# Side-chain swaps in a minibinder against acyl-ACP--UDP-N-acetylglucosamine O-acyltransferase

The target is a Lachnospiraceae acyl-ACP--UDP-N-acetylglucosamine O-acyltransferase, or possibly one domain of it.

Target sequence: MKKYELIREISNMCRGEMESNITEIETDNLDVYMKEHISKAASCEKTVLDNGCVTYDVITNGLKEKYTFSEI

Starting binder sequence: NLKLTKRNRRRLRRLLIMIILLANEREFAIANQPDPKKREEMVRRKDREIMETMMRTMETLRRAAQGLPPSAQQLADEAAAQ

Modelled complex:
């Protein structure tokens, strides 16, 4: 199990609102974690940043979410 | 800053990230909220939250410089992040 700080940013274009939170999670596999926590209908694009953080850009009808994981 | 514990460095990092996220939310409202009255209310609220978070950052630095234990506010902030 690895421990991660998760920054989640949720954008709603229809309401003109964005919300963010910071949590801690533990997982053996980030791709598995994302599969368990997002809709199967959502599109998901993984990016590994230069600083080692892993970002997932998730799009579902009218909502855009960005999950950024930093290993603790 | 003669001495920052790992806990205080982590706490400060979280507060600085919170400021960035609040600024992003503020800018999102400016760019995307069509109702000017609601947009101004959202911006004003985010400016207040940013200021409050900045004050918590300065208090964390001040207490760290004095070697003081976590304040009640710092403990509440950690609980809210869980």

All structures and binding outcomes described here are computed predictions, not measurements.

## Round 1: F28D/N32A/A81W

Once F28D/N32A/A81W is made, the predicted interaction with the target is severely undermined, and the starting sequence remains the working design. There, F28 in the binder's first helix lies against target S11, N12, M13, G16, E17 and M18, while binder N32 rests on target M13 and A81 has no stable partner. The variant cannot be placed reliably on the target. Exchanging a broad aromatic ring for a small carboxylate is a plausible cause, although this round does not separate the three swaps.

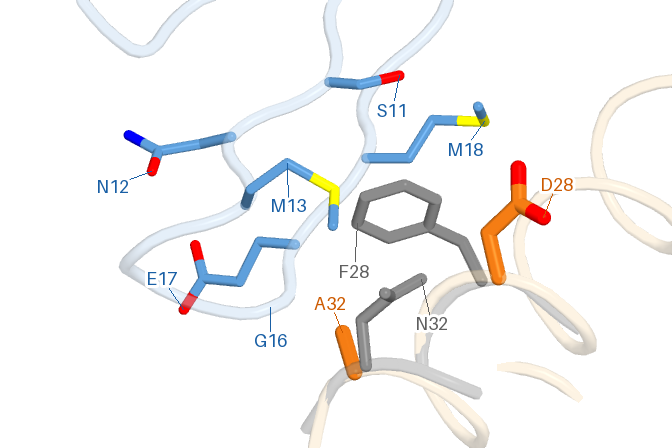
F28D and N32A are overlaid on the earlier design's pose, with old side chains in gray, new ones in orange, and target S11, N12, M13, G16, E17 and M18 in blue. Here and below, any dashes link polar atoms that lie close in one sampled model; the text goes by what most predictions agree on, which may be fewer bonds.

## Round 2: R14K/E25K/A81Y

The R14K/E25K/A81Y variant is predicted to engage the target far less strongly than the working design does, and is set aside. Binder R14 forms salt bridges with target E5 and E24, which lysine only grazes. At binder position 25, lysine still meets target M18 but lacks glutamate's hydrogen bonds to S20. Binder N32, Q33 and K38 also let go of target M13, R15 and E17, respectively. New hydrogen bonds, from binder Y81 to target I22 through their backbones and from binder N24 to target E9, apparently cannot compensate.

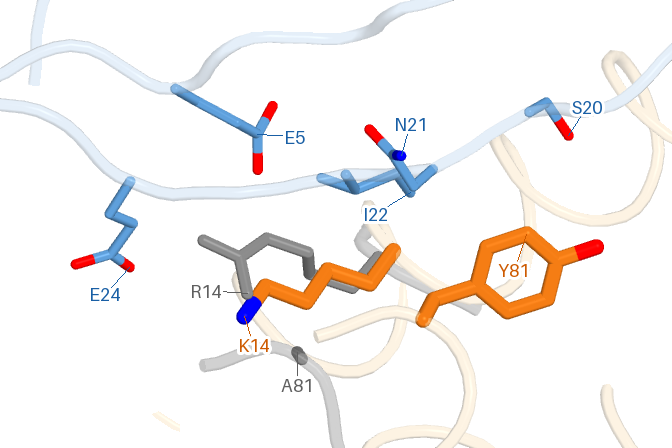
R14K and A81Y are shown with target E5, S20, N21, I22 and E24.

## Round 3: A81L

Variant A81L is predicted to be affinity-enhancing and becomes the working design. Where alanine makes no lasting contact, leucine reaches from the third helix onto target I22 and E24, and its backbone hydrogen-bonds to that of E24. Binder Q82 gains a hydrogen bond to the same glutamate, while binder R10 loses its salt bridge to it. The larger aliphatic side chain probably helps anchor the binder's C-terminus against this target strand.

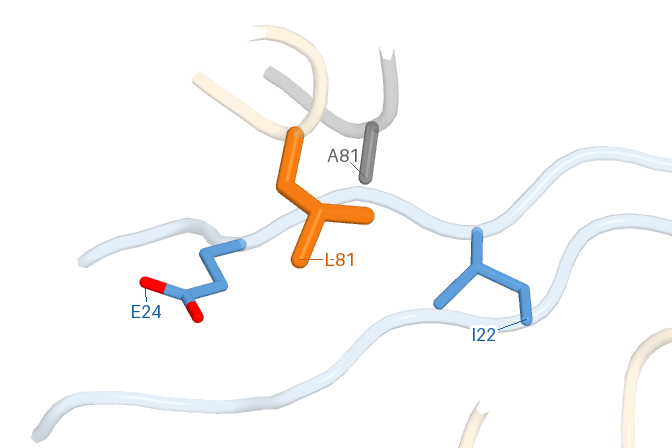
A81L is shown beside target I22 and E24.

## Round 4: N32Y

With N32Y, predicted affinity for the target stays roughly put, and the swap is not kept. Asparagine and tyrosine both rest against target M13 from the end of the first helix. The ring finds no additional partner, which may be why its extra surface brings no benefit.

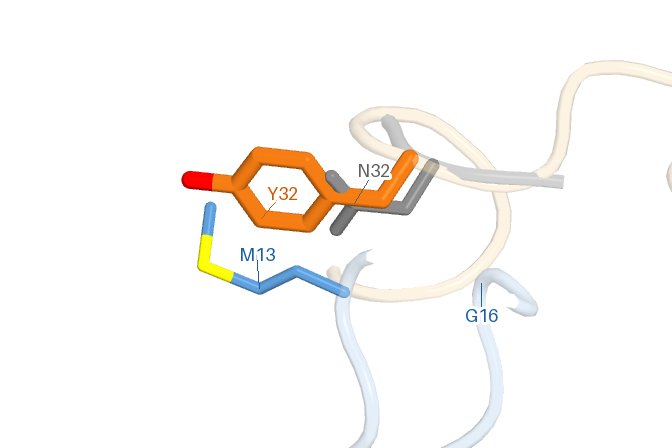
N32Y is shown with target M13 and G16.

## Round 5: Q33E

Q33E leaves the binder's modelled hold on the target much looser than that of the working design, and is discarded. Q33, in the loop after the first helix, hydrogen-bonds to the backbone of target R15, whereas glutamate merely brushes R15 and G16. An amide side chain can donate a hydrogen bond and a carboxylate cannot. That difference, or the added negative charge near target E17, could explain the loss.

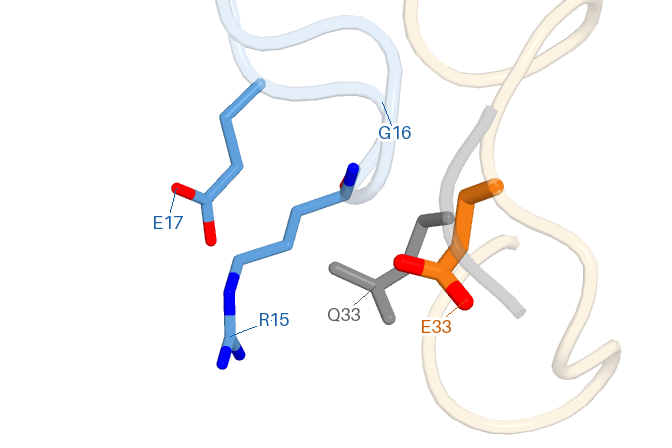
Q33E is shown with target R15, G16 and E17.

## Round 6: L21K/L81Y/Q82R

What L21K/L81Y/Q82R produces is far weaker predicted binding, so the working design stands. Binder L21, midway along the first helix, sits among target I7, E9, S20 and I22, while binder L81 meets target I22 and, together with Q82, holds E24. The variant yields no dependable bound arrangement. A charge beside the target's isoleucines is probably costly, but the C-terminal swaps may contribute too.

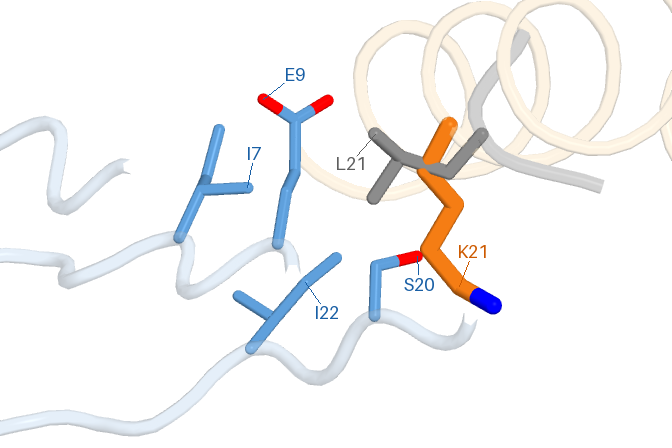
L21K is shown among target I7, E9, S20 and I22.

## Round 7: E25V

Once E25V is made, the predicted interaction is preserved at about the level of the working design, which keeps E25. Glutamate lies along target M18 and E19 and hydrogen-bonds to both the backbone and side chain of S20. Valine retains only the contact with target M18, and binder K38 and M42 disengage from target E17. The polar contacts thus seem replaceable, perhaps because valine covers the methionine without the cost of stripping water from a charge.

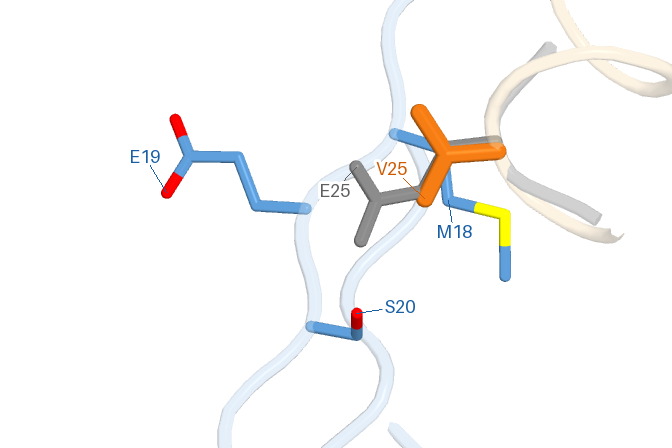
E25V is shown with target M18, E19 and S20.

## Round 8: N8R/E25Q/Q73E

The N8R/E25Q/Q73E variant is expected to engage the target less strongly than the working design does, and is dropped. Binder positions 8 and 73 have no persistent target contact before or after. Q25 keeps target M18 and a hydrogen bond to S20, but gives up E19 and the bond to the S20 backbone. Binder K38 and M42 again release target E17, although K38 also escapes the like charge of target R15 and binder N24 gains a hydrogen bond to target E9. Since E25V tolerates similar losses, the contacts do not fully explain the decline.

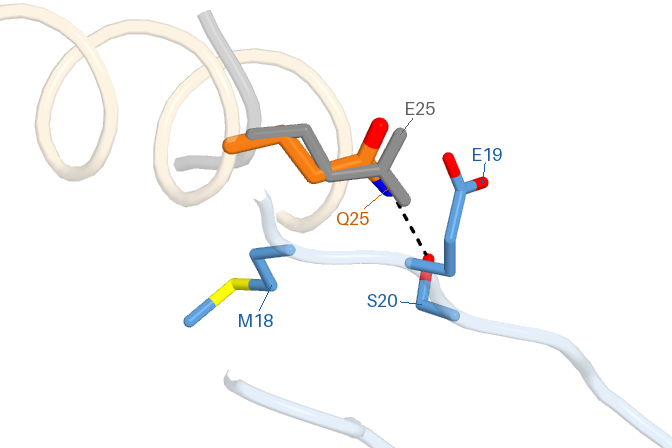
E25Q is shown with target M18, E19 and S20.

## Round 9: N24S/N32S/L81I

Variant N24S/N32S/L81I is computed to be affinity-lowering and is not carried forward. Binder position 24 is peripheral with either residue, and the shorter S32 only skims target M13, on which asparagine rests. I81 makes just glancing contact with target I22, T23 and E24, and the hydrogen bonds from binder positions 81 and 82 to E24 disappear. Isoleucine branches closer to the backbone than leucine and may fit this strand poorly, though its share of the loss is not isolated.

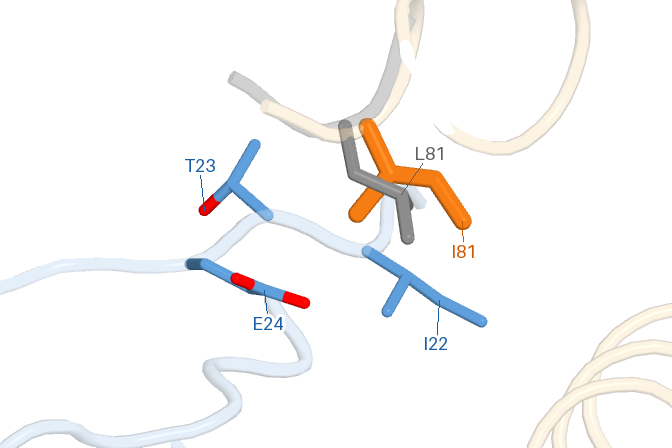
L81I is shown beside target I22, T23 and E24.

## Round 10: L21N

With L21N, affinity for the target is expected to decrease sharply, so leucine stays. Of its target partners I7, E9, S20 and I22, asparagine retains only S20. Binder L81 also loses its packing against target I22 and its backbone bond to E24. A short polar side chain seems unable to cover the isoleucines, and the disturbance appears to spread to the C-terminal anchor.

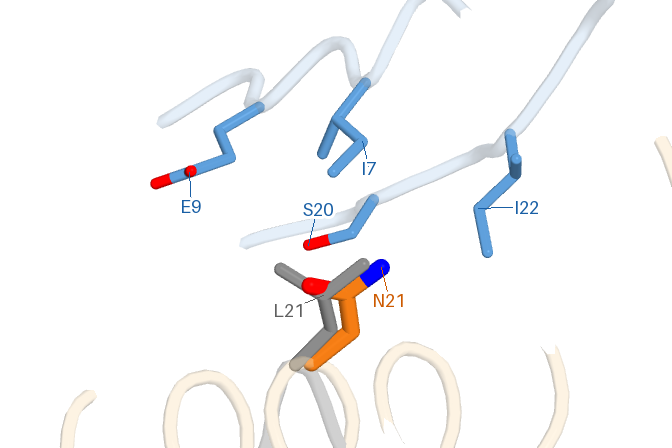
L21N is shown among target I7, E9, S20 and I22.

## Round 11: M42L

M42L leaves the binder's predicted hold on the target tighter, and joins A81L in the working design. Both side chains lean on target E17 from the second helix, so the contacts alone do not account for the gain. Leucine has fewer rotatable bonds than methionine and may offer a similar surface with less loss of freedom.

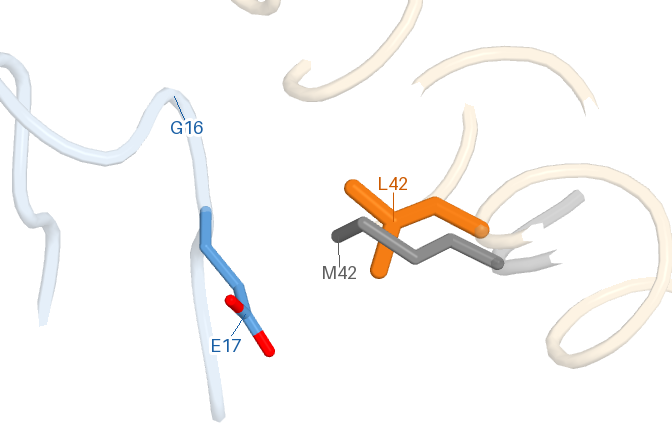
M42L is shown with target G16 and E17.

## Round 12: F28S

What F28S produces is much weaker modelled binding, and it is rejected. In the working design the ring spans target S11, M13, G16, E17 and M18, but with serine no reliable complex emerges. This single swap supports the suspicion from round 1. Methionines and a glycine, which leaves the backbone exposed, probably make a good seat for a flat ring that neither serine nor aspartate can fill.

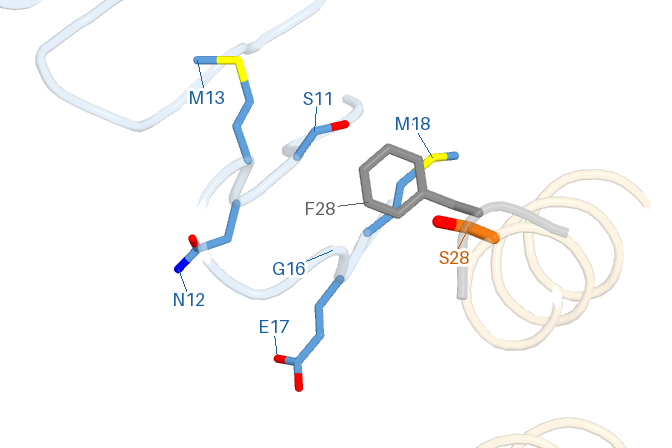
F28S is shown with target S11, N12, M13, G16, E17 and M18.

## Round 13: Q33E

Once Q33E is made again, now alongside L42, the predicted interaction is greatly undermined, and glutamine is retained. This time glutamate hydrogen-bonds to the backbone of target G16 in place of R15, while binder F28 and N32 both lose target M13. The two results suggest that glutamine's particular bond to R15 helps position this end of the helix, and that a bond to the neighbouring residue is no substitute.

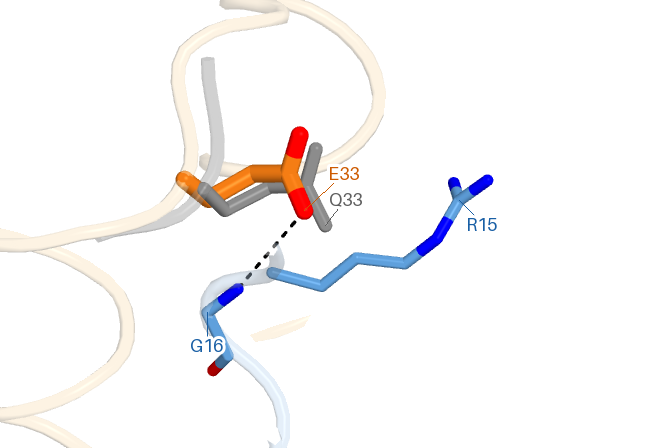
Q33E is shown with target R15 and G16.

## Round 14: M18F

The M18F variant of the binder is predicted to engage the target far less strongly than the working design does, and is discarded. The binder's own M18, in the first helix, has only a marginal contact with target I22, yet phenylalanine leaves the binding mode unresolved. So small a contact does not explain the result. The rigid ring may crowd the interface or disturb packing between the binder's helices.

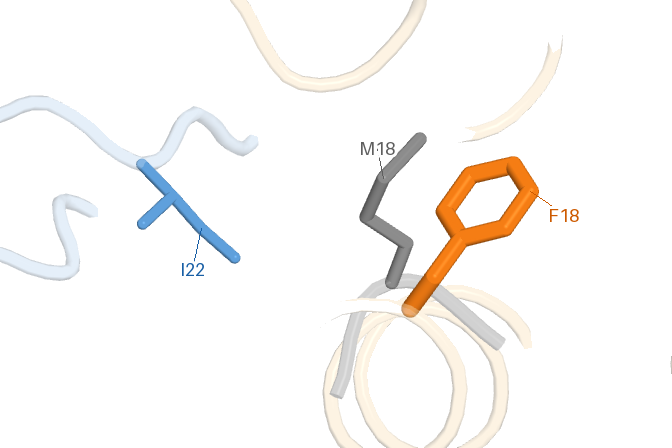
Binder swap M18F is shown near target I22.

## Round 15: Q73E

Variant Q73E is predicted to be roughly affinity-preserving, and the working design is unchanged. Neither residue at this third-helix position has a stable target partner. Its neutrality here suggests that the decline in round 8 owes more to N8R, E25Q or the combination.

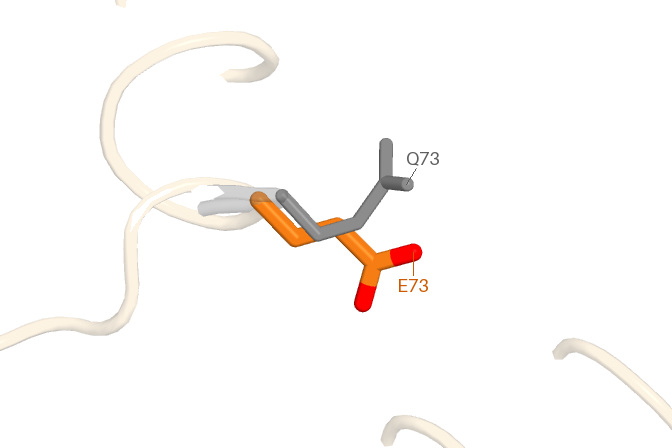
Q73E is shown with no target residue close enough to be drawn.

## Round 16: E25D

With E25D, predicted affinity for the target decreases steeply, and the swap is dropped. Glutamate reaches target M18, E19 and S20, whereas the aspartate variant cannot be positioned with confidence. Keeping the charge is evidently not enough. One methylene shorter, aspartate may bring a carboxylate into the interface without reaching the hydrogen-bond partners, a penalty that the tolerated, nonpolar valine would avoid.

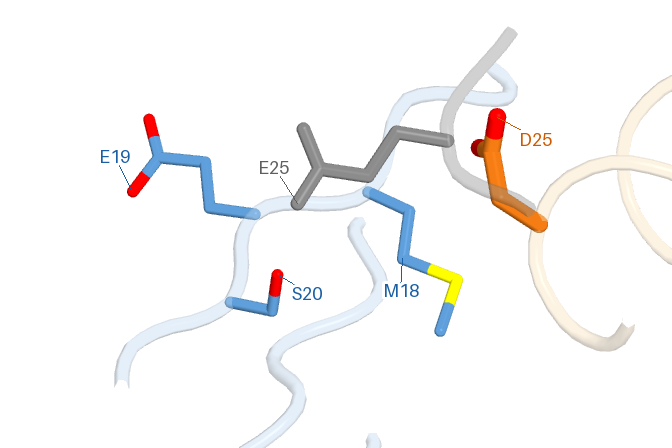
E25D is shown with target M18, E19 and S20.

## Round 17: E49K/R56K/Q74E

E49K/R56K/Q74E leaves the binder's computed hold on the target tighter, and all three swaps enter the working design. Positions 49 and 56 in the second helix and 74 in the third make no sustained target contact before or after. Binder R14 even loses its salt bridges to target E5 and E24, so the contacts offer no explanation. E49K might improve long-range attraction to this glutamate-rich face, but no single swap can be credited.

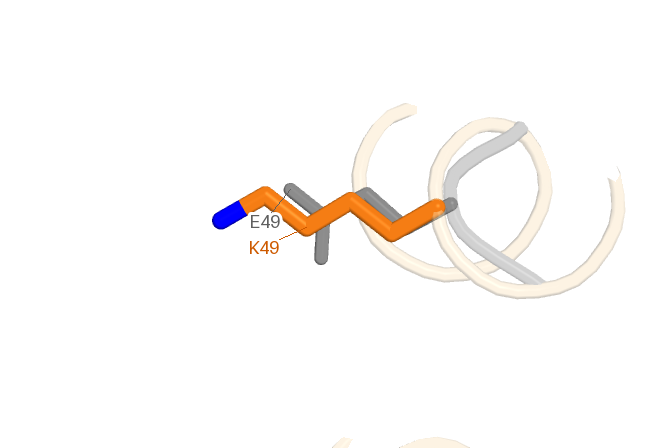
E49K is shown with no target residue near enough to appear.

## Round 18: L42A

What L42A produces is essentially unaltered predicted binding, and the working design keeps leucine. Alanine no longer reaches target E17, and binder K38 loses its salt bridge to that residue. As in round 7, these contacts look dispensable. The advantage of leucine over methionine may therefore reflect some cost of methionine more than a need to touch E17.

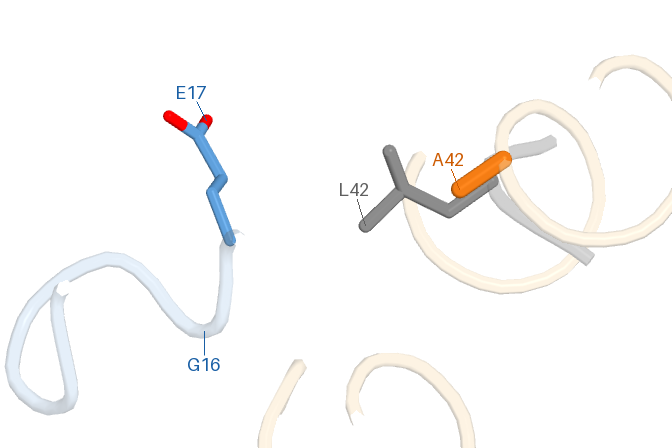
L42A is shown with target G16 and E17.

## Round 19: R14Y

Once R14Y is made, the modelled interaction is undermined, so arginine stays. Both residues lie against target I22, and arginine's salt bridges are already absent from the working design. The differences appear elsewhere: binder L21 loses target E9 and I22, and binder K38 loses its bridge to target E17. The stiff ring may shift the first helix enough to unseat L21.

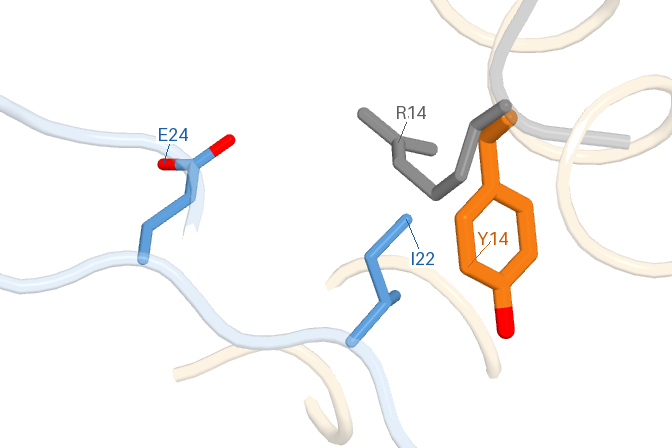
R14Y is shown beside target I22 and E24.

## The final design

The best design overall is that of round 17, which carries M42L/E49K/R56K/Q74E/A81L. It is predicted to bind far better than the starting sequence, with a confidently modelled interface.

Final binder sequence: NLKLTKRNRRRLRRLLIMIILLANEREFAIANQPDPKKREELVRRKDRKIMETMMKTMETLRRAAQGLPPSAQELADEAALQ

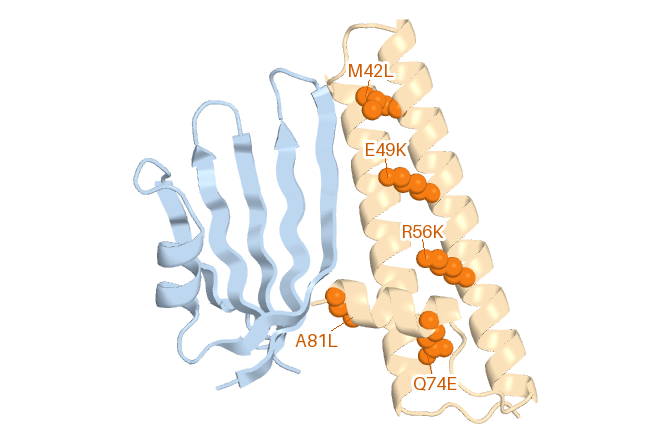
The whole final complex shows the target in pale blue and the binder in pale orange, with side chains that differ from the start as orange spheres.

## What the target wants from a binder

The predictions favor a helix that lays nonpolar side chains across the target's strands and is secured by contacts at both ends of the site. Binder position 28 is best served, among the residues tried, by phenylalanine over target M13, G16 and M18, and position 21 by leucine against target I7 and I22. At one end, binder Q33 supplies a neutral amide to the backbone of target R15. At the other, binder L81 covers target I22 and pairs with the backbone of E24. Position 25 accepts either a glutamate long enough to hydrogen-bond to target S20 or a valine resting on target M18.

Around this core, binder R10, R13, K38 and K46 pair with target E24, E5, E17 and E19, respectively, although the R10 and K38 bridges can be lost without a net predicted penalty. Position 32 accepts asparagine or tyrosine, and position 42 does better with leucine than methionine while tolerating alanine. Swaps away from the interface can also help, as E49K/R56K/Q74E does as a set.

The predictions disfavor small polar residues at binder positions 21 and 28, glutamate at 33, aspartate at 25, and the aromatic residues tried at 14 and 18. Chemical resemblance is a poor safeguard on this surface, where swaps as modest as Q33E and E25D bring large predicted losses.